Interviewer: The target is a metallopeptidase family protein from Thermoprotei.

Target sequence: MILLSVRKAIRDYFGRDPGEAGVVFVKAGRGVLGYVELGSRIIKINADAYRSFIDAEGVDASTEYLFVVMLHEYLHIMGILDEREVRRISMDIVERVFGKGSRASRIAEMLADPRDLILRRLGKTPSPYI

Starting binder: SSDEVVLKILIKNLDLMDENPGIPIEVGLQPEPDPDDENIVTLTVTTMIKDPDTGEWSSTEEVYIFDLRNQ

Predicted complex (target, then binder):
């Protein structure tokens, strides 16, 4: 179960449990993969972006994609707001769980690419990378 | 596997959202491990629909039980 795996991976990495979170799929337009509202512990995942991803990459990549997106937002829930720090920690965790060179690592690198982040920020939404 | 079943459930609910583009629909997925058996996870799927005329949210739940030993 992806959300539980993310929570466990965070706990293993930091040595403490980040606490419970929830997941809701919503239609959120373009340029954002997921977000969490201030003060919320509910991860919102953009159903439109997810649909576009599986159309391009195949539904068999869903576990890796959703893990990376949920992990990013879960770190924000923990209070880590610096995008560079979240990207660094996300890559470390993904490599521990899936291995270097895994599909999840490539997805995490793609989301961490500054050029891709600039293009996603043109959607002008606060998350995942703003 | 249990992950494949969860993905089918997710896709079914995303199709509902796509079939109703003018209506706000949200799909919550909440996994809860069984406190007495680490291999059992209950997944509650909540479909929340906002009435476009009244602005009121209504919800329905579907509950699924997974045995992770089938992974």
């Amino acid at each position: 179960m992806i959300l539980l795996s993310v929570r466990k991976a965070i706990r293993d990495y930091f040595g403490r449990d980040p606490g419970e979170a929830g997941v809701v799929f919503v239609k959120a337009g373009r340029g954002v993969l997921g977000y969490v509202e201030l003060g919320s512990r509910i991860i919102k995942i953009n159903a439109d972006a997810y649909r576009s991803f599986i159309d391009a990459e195949g539904v068999d990549a869903s576990t890796e994609y959703l893990f990376v997106v949920m992990l990013h937002e879960y770190l924000h829930i923990m209070g880590i707001l610096d995008e560079r720090e979240v990207r660094r920690i996300s890559m470390d965790i993904v490599e521990r769980v899936f291995g270097k060179g895994s599909r999840a690592s490539r997805i995490a690198e793609m989301l961490a690419d500054p050029r891709d982040l600039i293009l996603r920020r043109l959607g002008k939404t606060p998350s995942p990378y703003i | 596997s249990s992950d494949e079943v969860v993905l089918k459930i997710l896709i079914k609910n995303l199709d509902l959202m796509d079939e109703n583009p003018g209506i706000p629909i949200e799909v919550g997925l909440q996994p809860e491990p069984d406190p007495d058996d680490e291999n059992i996870v209950t997944l509650t799927v909540t479909t929340m629909i906002k009435d476009p005329d009244t602005g009121e949210w209504s919800s329905t739940e579907e509950v699924y039980i997974f045995d992770l030993r089938n992974q």

Designer: Every structure and binding outcome here is computed rather than measured.

Interviewer: Is a binder with asparagine in place of Leu14 and phenylalanine in place of Glu26 an improvement?

Designer: No, it's a large predicted step backward, with no reliable docking. Leu14, on the binder's first helix, lies against target Phe25 and Tyr50, while Glu26, on its first strand, meets target Val24 and Val26. Polar asparagine may suit that aromatic patch poorly, but either substitution could be responsible.

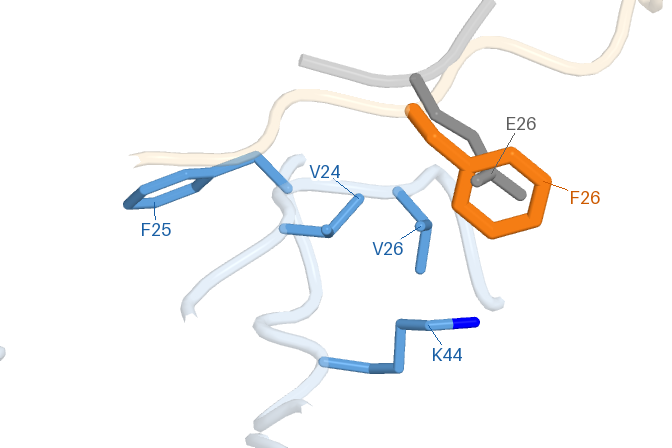
Phenylalanine in place of Glu26, overlaid on the earlier pose near target Val24, Phe25 and Val26, with old side chain gray, new orange and target blue. The close-ups each come from a single predicted structure, whose polar contacts are dashed; only those that persist from model to model count as bonds in the text.

Interviewer: Assume leucine in place of Asp15, phenylalanine in place of Ile25 and aspartate in place of Glu26. Is binding predicted to drop?

Designer: Yes, steeply, and the mutant finds no convincing placement. Leucine cannot keep Asp15's salt bridge to target Arg51. On the strand, Ile25 only grazes target Phe25, and aspartate has less reach than Glu26 toward the target's valines. Their effects can't be separated.

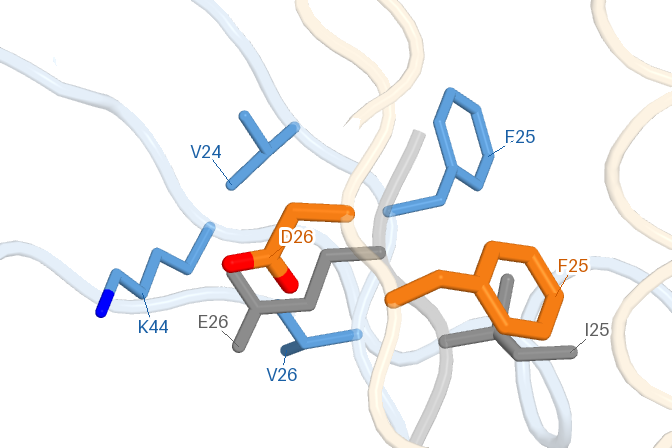
Aspartate in place of Glu26 and phenylalanine in place of Ile25, near target Val24, Phe25 and Val26.

Interviewer: Will alanine in place of Val6, with histidine in place of Asp15, bind worse?

Designer: Yes, worse in the prediction. Both helix positions loosen: alanine hardly reaches target Met1, which valine rests against, and histidine merely brushes target Arg51, without a salt bridge. Binder Asp18 also loses its bridge to target Lys27.

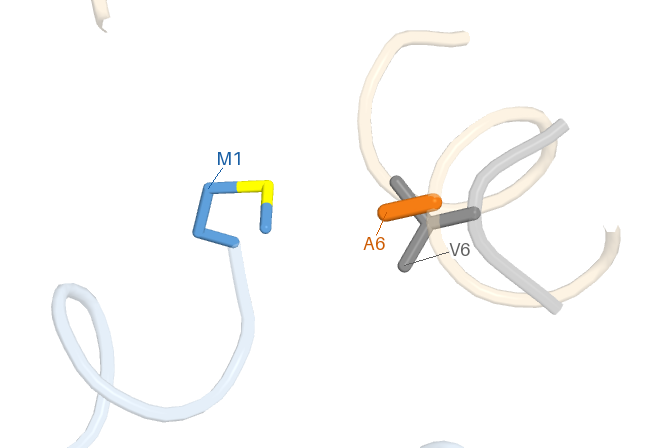
Alanine in place of Val6, beside target Met1.

Interviewer: True or false: valine in place of Glu26, valine in place of Gly28 and leucine in place of Pro31 would boost affinity.

Designer: False; predicted affinity falls sharply, with no dependable pose. All sit on the first strand, where Gly28 skims target Val23 and Val24, and Pro31 nestles against target Met1, Leu3 and Leu4. Added bulk may disrupt that fit.

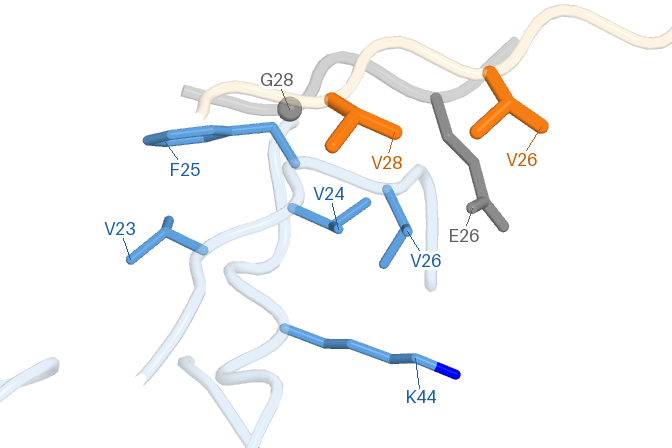
Valines in place of Glu26 and Gly28, along target Val23 to Val26.

Interviewer: Would isoleucine in place of Leu29 and phenylalanine in place of Pro33 be a gain or a loss?

Designer: A large predicted loss, leaving the docking uncertain. Leu29 pairs its backbone with target Val23 and leans on target Phe25, while Pro33 touches target Leu4. Both replacements are hydrophobic, so shape may be the problem.

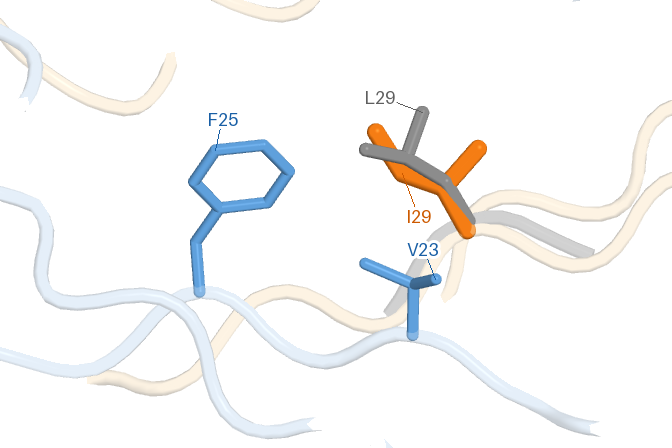
Isoleucine in place of Leu29, near target Val23 and Phe25.

Interviewer: Does affinity rise or fall with isoleucine in place of Gly28, leucine in place of Val41 and tyrosine in place of Met48?

Designer: It is predicted to fall a long way, and no trustworthy complex emerges. On the binder's second strand, Val41 contacts target Leu4 and Met48 grazes target Val24. Every replacement is larger, so crowding is plausible, perhaps where Gly28 passes the target's strand.

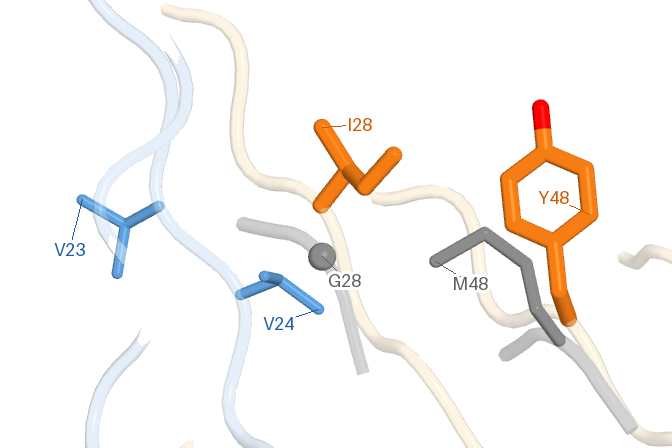
Isoleucine in place of Gly28 and tyrosine in place of Met48, near target Val23 and Val24.

Interviewer: Is threonine in place of Leu7 an improvement?

Designer: Yes, a predicted improvement. Leucine at this helix position simply rests against target Ser62, whereas threonine hydrogen-bonds to it. A small hydroxyl-bearing side chain seems a better partner for serine. This mutant becomes the current lead.

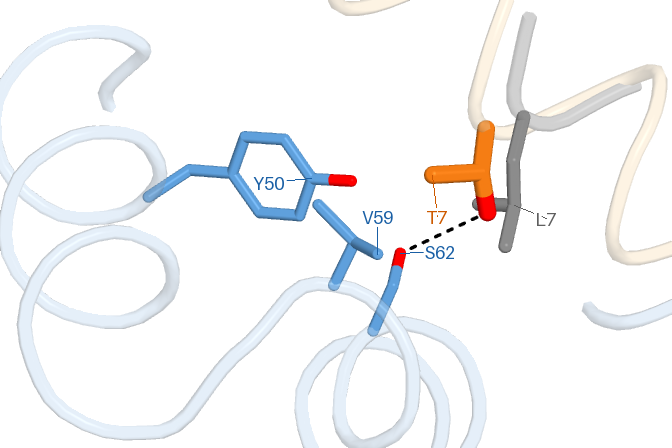
Threonine in place of Leu7, with target Tyr50, Val59 and Ser62.

Interviewer: Assume glutamate in place of Asp18 and phenylalanine in place of Met48. Is binding predicted to drop?

Designer: No, it's predicted to stay level. Asp18, on the helix, bridges target Lys27 and Arg51 but sits near the like-charged target Asp48. Glutamate escapes that repulsion and keeps only the Arg51 bridge, while phenylalanine makes no lasting target contact. Small gains and losses elsewhere may cancel, and neither substitution is kept.

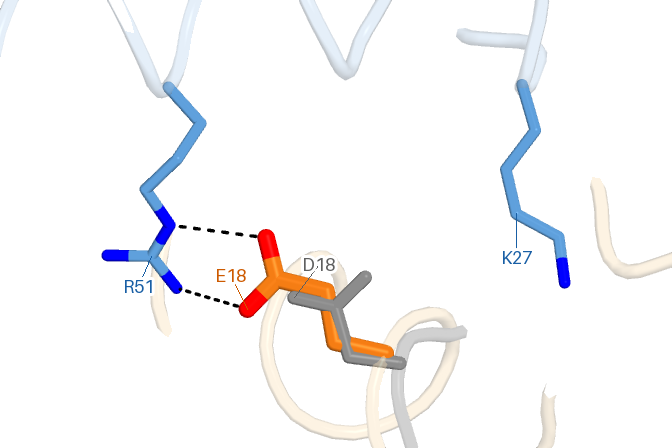
Glutamate in place of Asp18, with target Lys27 and Arg51.

Interviewer: Will asparagine in place of Asp3, with arginine in place of Leu14, bind worse?

Designer: Yes, far worse by prediction, with no settled pose. Asp3 only brushes target Thr63, but in the current lead Leu14 fits against target Ala47, Tyr50 and Arg51. Putting a positive charge beside that arginine is the likelier culprit.

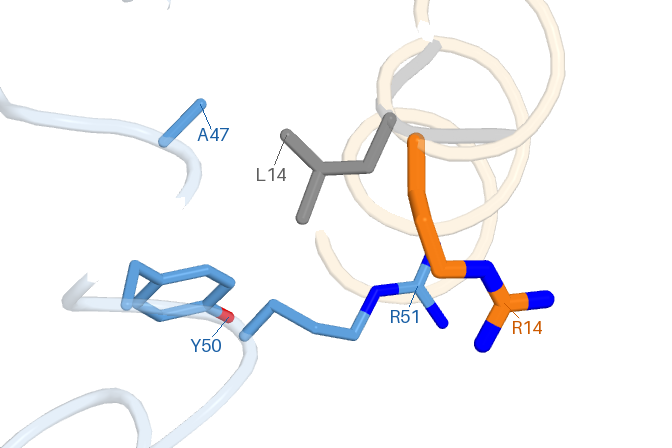
Arginine in place of Leu14, overlaid on the earlier pose near target Ala47, Tyr50 and Arg51.

Interviewer: True or false: asparagine in place of Leu14 and tyrosine in place of Val41 would boost affinity.

Designer: False; predicted affinity plunges and the docking is unreliable. Tyrosine may be too big where Val41 meets target Met1 and Leu4. Each polar replacement of Leu14 has also accompanied a collapse, suggesting a hydrophobic site, though none is tested alone.

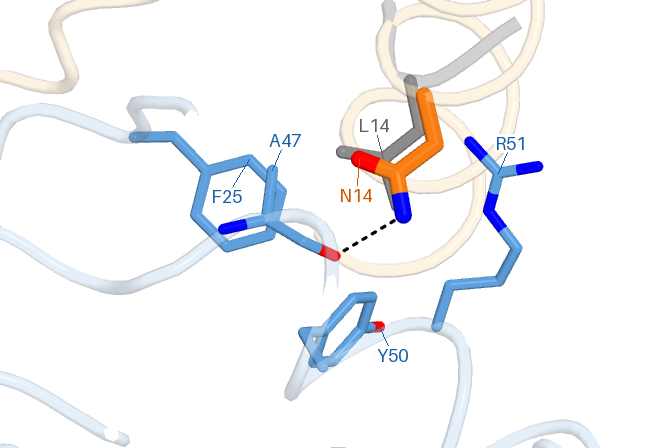
Asparagine in place of Leu14, near target Phe25, Ala47, Tyr50 and Arg51.

Interviewer: Would threonine in place of Leu10 and isoleucine in place of Pro33 be a gain or a loss?

Designer: A predicted loss. Threonine still touches target Phe25 and Tyr50, and isoleucine still touches target Leu4. Binder Val41 loses target Met1, while binder Ile11 gains target Val59. These contacts explain little, though threonine offers the aromatic rings less nonpolar surface.

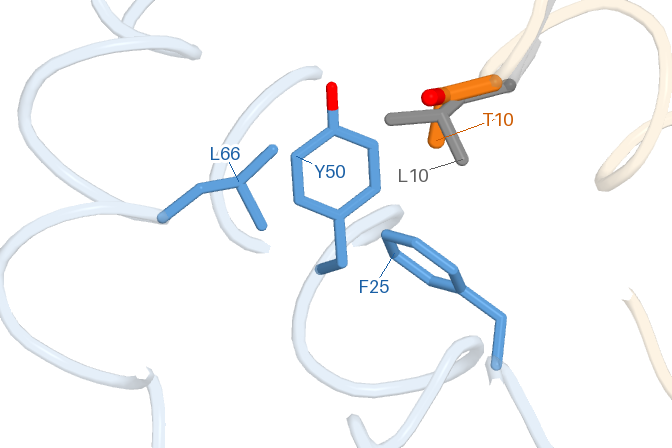
Threonine in place of Leu10, with target Phe25, Tyr50 and Leu66.

Interviewer: Does glutamate in place of Asp18, by itself, lose or gain affinity?

Designer: Neither, in the prediction. It keeps the salt bridge to target Arg51, gives up the one to Lys27 and avoids target Asp48. That looks like an even trade, and the current lead stands.

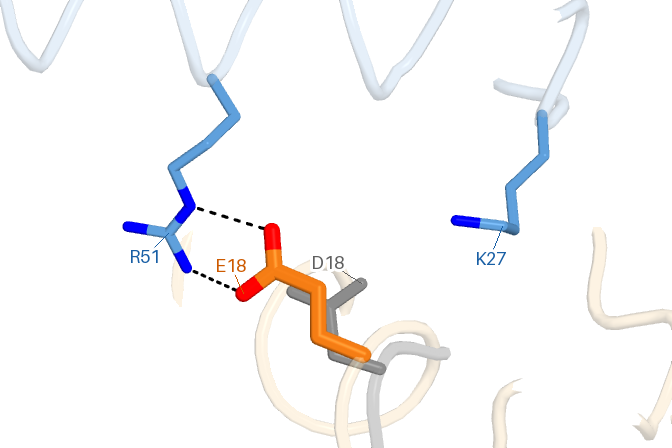
Glutamate in place of Asp18, beside target Lys27 and Arg51.

Interviewer: Is lysine in place of Asn13, with proline in place of Glu38 and phenylalanine in place of Met48, an improvement?

Designer: Yes, a predicted improvement, and all are carried forward. The contacts don't explain it: none of the new residues steadily touches the target, and binder Glu32 even approaches the like-charged target Glu20. Proline might stiffen its loop, but no substitution can be singled out.

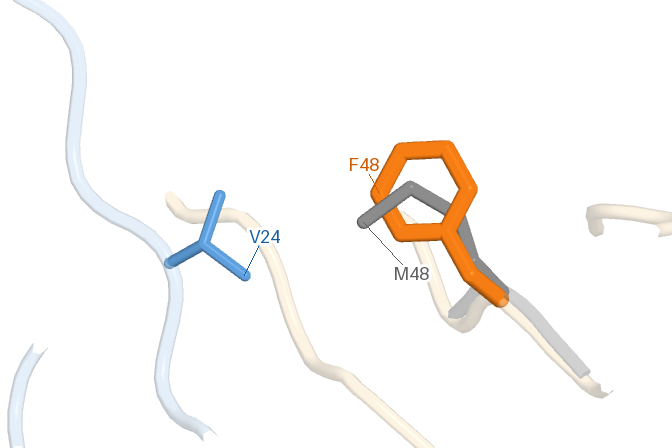
Phenylalanine in place of Met48, near target Val24.

Interviewer: Assume glutamate in place of Asp18 and alanine in place of Gly28. Is binding predicted to drop?

Designer: No, it's predicted to rise, making this the current lead. Glutamate lies along target Arg51 and bridges to it, while alanine, like glycine, just skims target Val23 and Val24. Binder Met17 and Asn20 gain backbone hydrogen bonds to target Lys27, Ile11 reaches target Val59, and the repulsion near target Glu20 disappears. Glutamate alone is neutral in the earlier design, so alanine may matter, but the background differs.

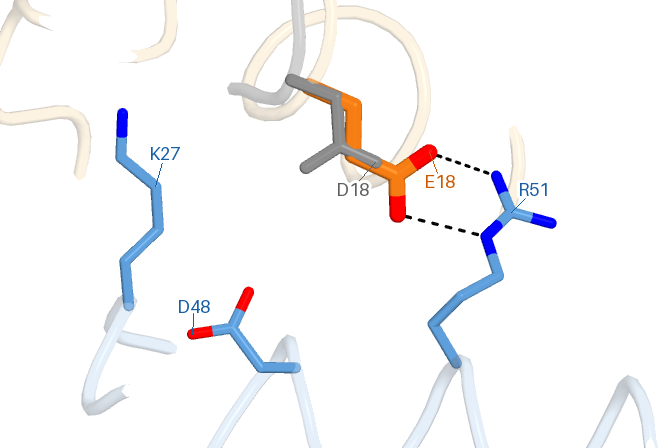
Glutamate in place of Asp18, with target Lys27, Asp48 and Arg51.

Interviewer: Will isoleucine in place of Asp3 bind worse?

Designer: Yes, it's expected to be worse. Either residue only brushes target Thr63, but binder Thr7 loses its hydrogen bond and packing with target Ser62, and Ile11 loses target Val59. Aspartate often stabilizes the start of a helix, so it may help position those residues.

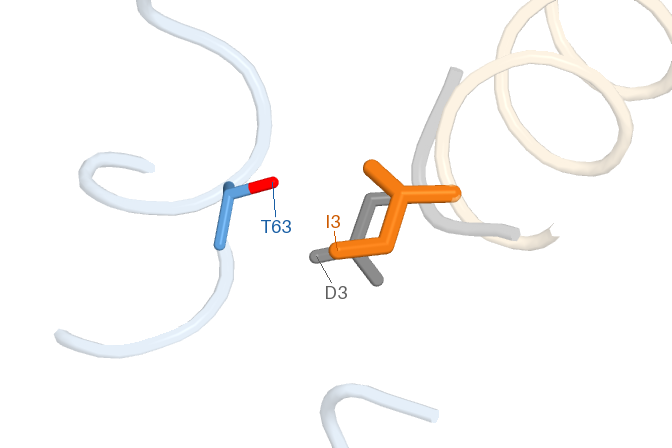
Isoleucine in place of Asp3, near target Thr63.

Interviewer: True or false: arginine in place of Leu14, threonine in place of Val27 and leucine in place of Phe66 would boost affinity.

Designer: False; predicted affinity drops heavily, with no credible docking. Arginine again replaces the leucine beside target Tyr50 and Arg51. Val27 pairs its backbone with target Phe25, which threonine could in principle do, and Phe66, on the third strand, covers target Met1. Any could contribute.

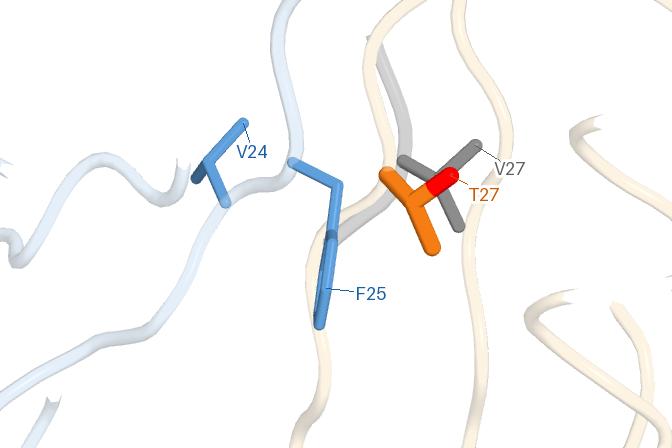
Threonine in place of Val27, overlaid on the earlier pose near target Val24 and Phe25.

Interviewer: Would valine in place of Glu18 and leucine in place of Phe66 be a gain or a loss?

Designer: A large predicted loss. Neither newcomer holds a target contact, so the salt bridge from Glu18 to target Arg51 goes, along with Phe66's packing against target Met1. Valine lacks the charge, and leucine presumably lacks the reach.

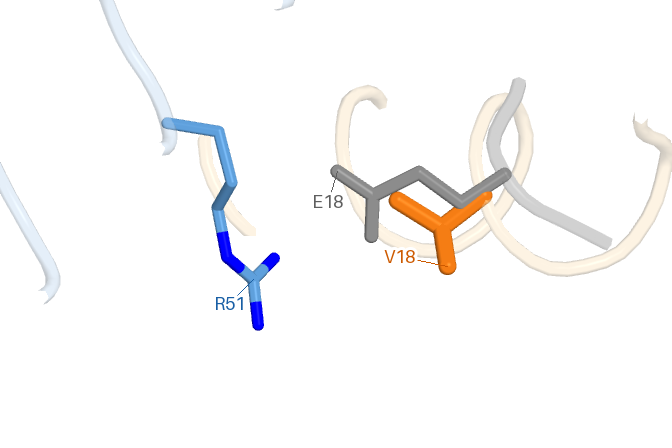
Valine in place of Glu18, near target Arg51.

Interviewer: Does affinity rise or fall with valine in place of Ile11 and threonine in place of Glu32?

Designer: Neither, as modelled. The shorter valine leaves target Val59 and only grazes Arg51 and Ile54. Position 32 has no steady contact either way, while binder Gln30 gains a hydrogen bond to target Glu20, perhaps compensating. The current lead stays.

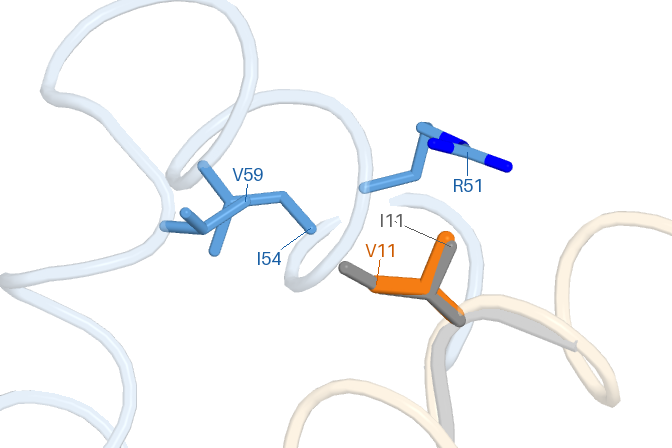
Valine in place of Ile11, with target Arg51, Ile54 and Val59.

Interviewer: Is valine in place of Ile11, with alanine in place of Glu19 and lysine in place of Gln30, an improvement?

Designer: No, it's predicted to be on par, and isn't kept. Valine again gives up target Val59, position 19 stays out of contact, and lysine scarcely reaches target Glu20, so their opposite charges apparently add little.

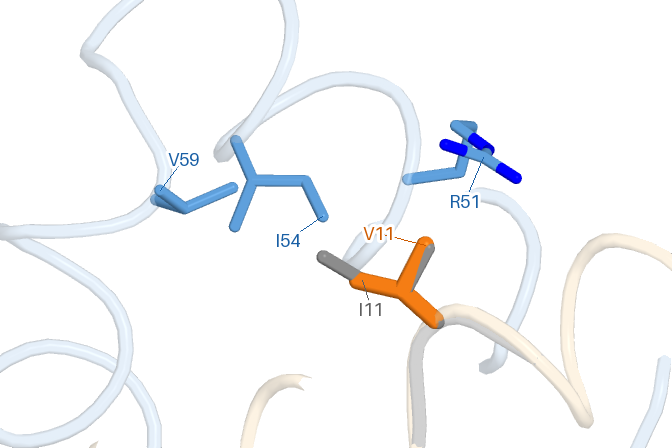
Valine in place of Ile11, near target Arg51, Ile54 and Val59.

Interviewer: Which design is best overall?

Designer: The one carrying Thr7, Lys13, Glu18, Ala28, Pro38 and Phe48. It is predicted to bind far better than the start, with a confidently modelled interface.

Its sequence is: SSDEVVTKILIKKLDLMEENPGIPIEVALQPEPDPDDPNIVTLTVTTFIKDPDTGEWSSTEEVYIFDLRNQ

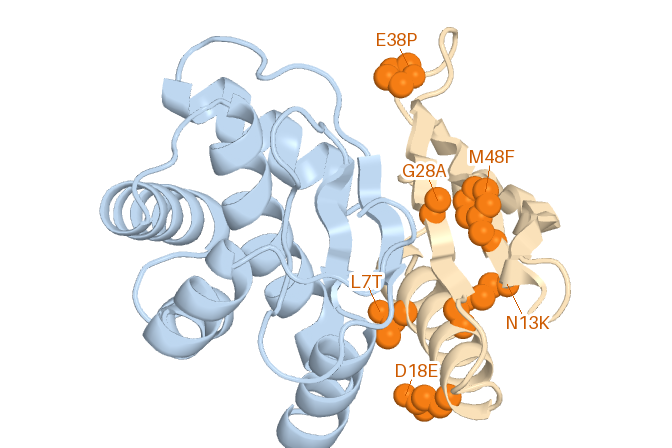
The final complex, with target pale blue, binder pale orange and side chains that differ from the start as orange spheres.

Interviewer: What does this target want from a binder?

Designer: The predictions favor a strand and a helix working together. Binder Val27 and Leu29 pair their backbones with target Phe25 and Val23, with a small residue at 28. Leucines at 10 and 14 cover the patch around target Phe25 and Tyr50, while Val6, Pro31, Pro33, Val41 and Phe66 form a nonpolar cradle for the target's N-terminal residues.

The polar contacts they favor are threonine at 7 for target Ser62, acidic side chains at 15 and 18 for target Arg51, and backbone hydrogen bonds to target Lys27. Asp3 is worth keeping too. Avoid polar residues at 10 and 14, extra bulk at 28 and 41, and smaller side chains at 6 and 66, bearing in mind that these warnings come from combined substitutions.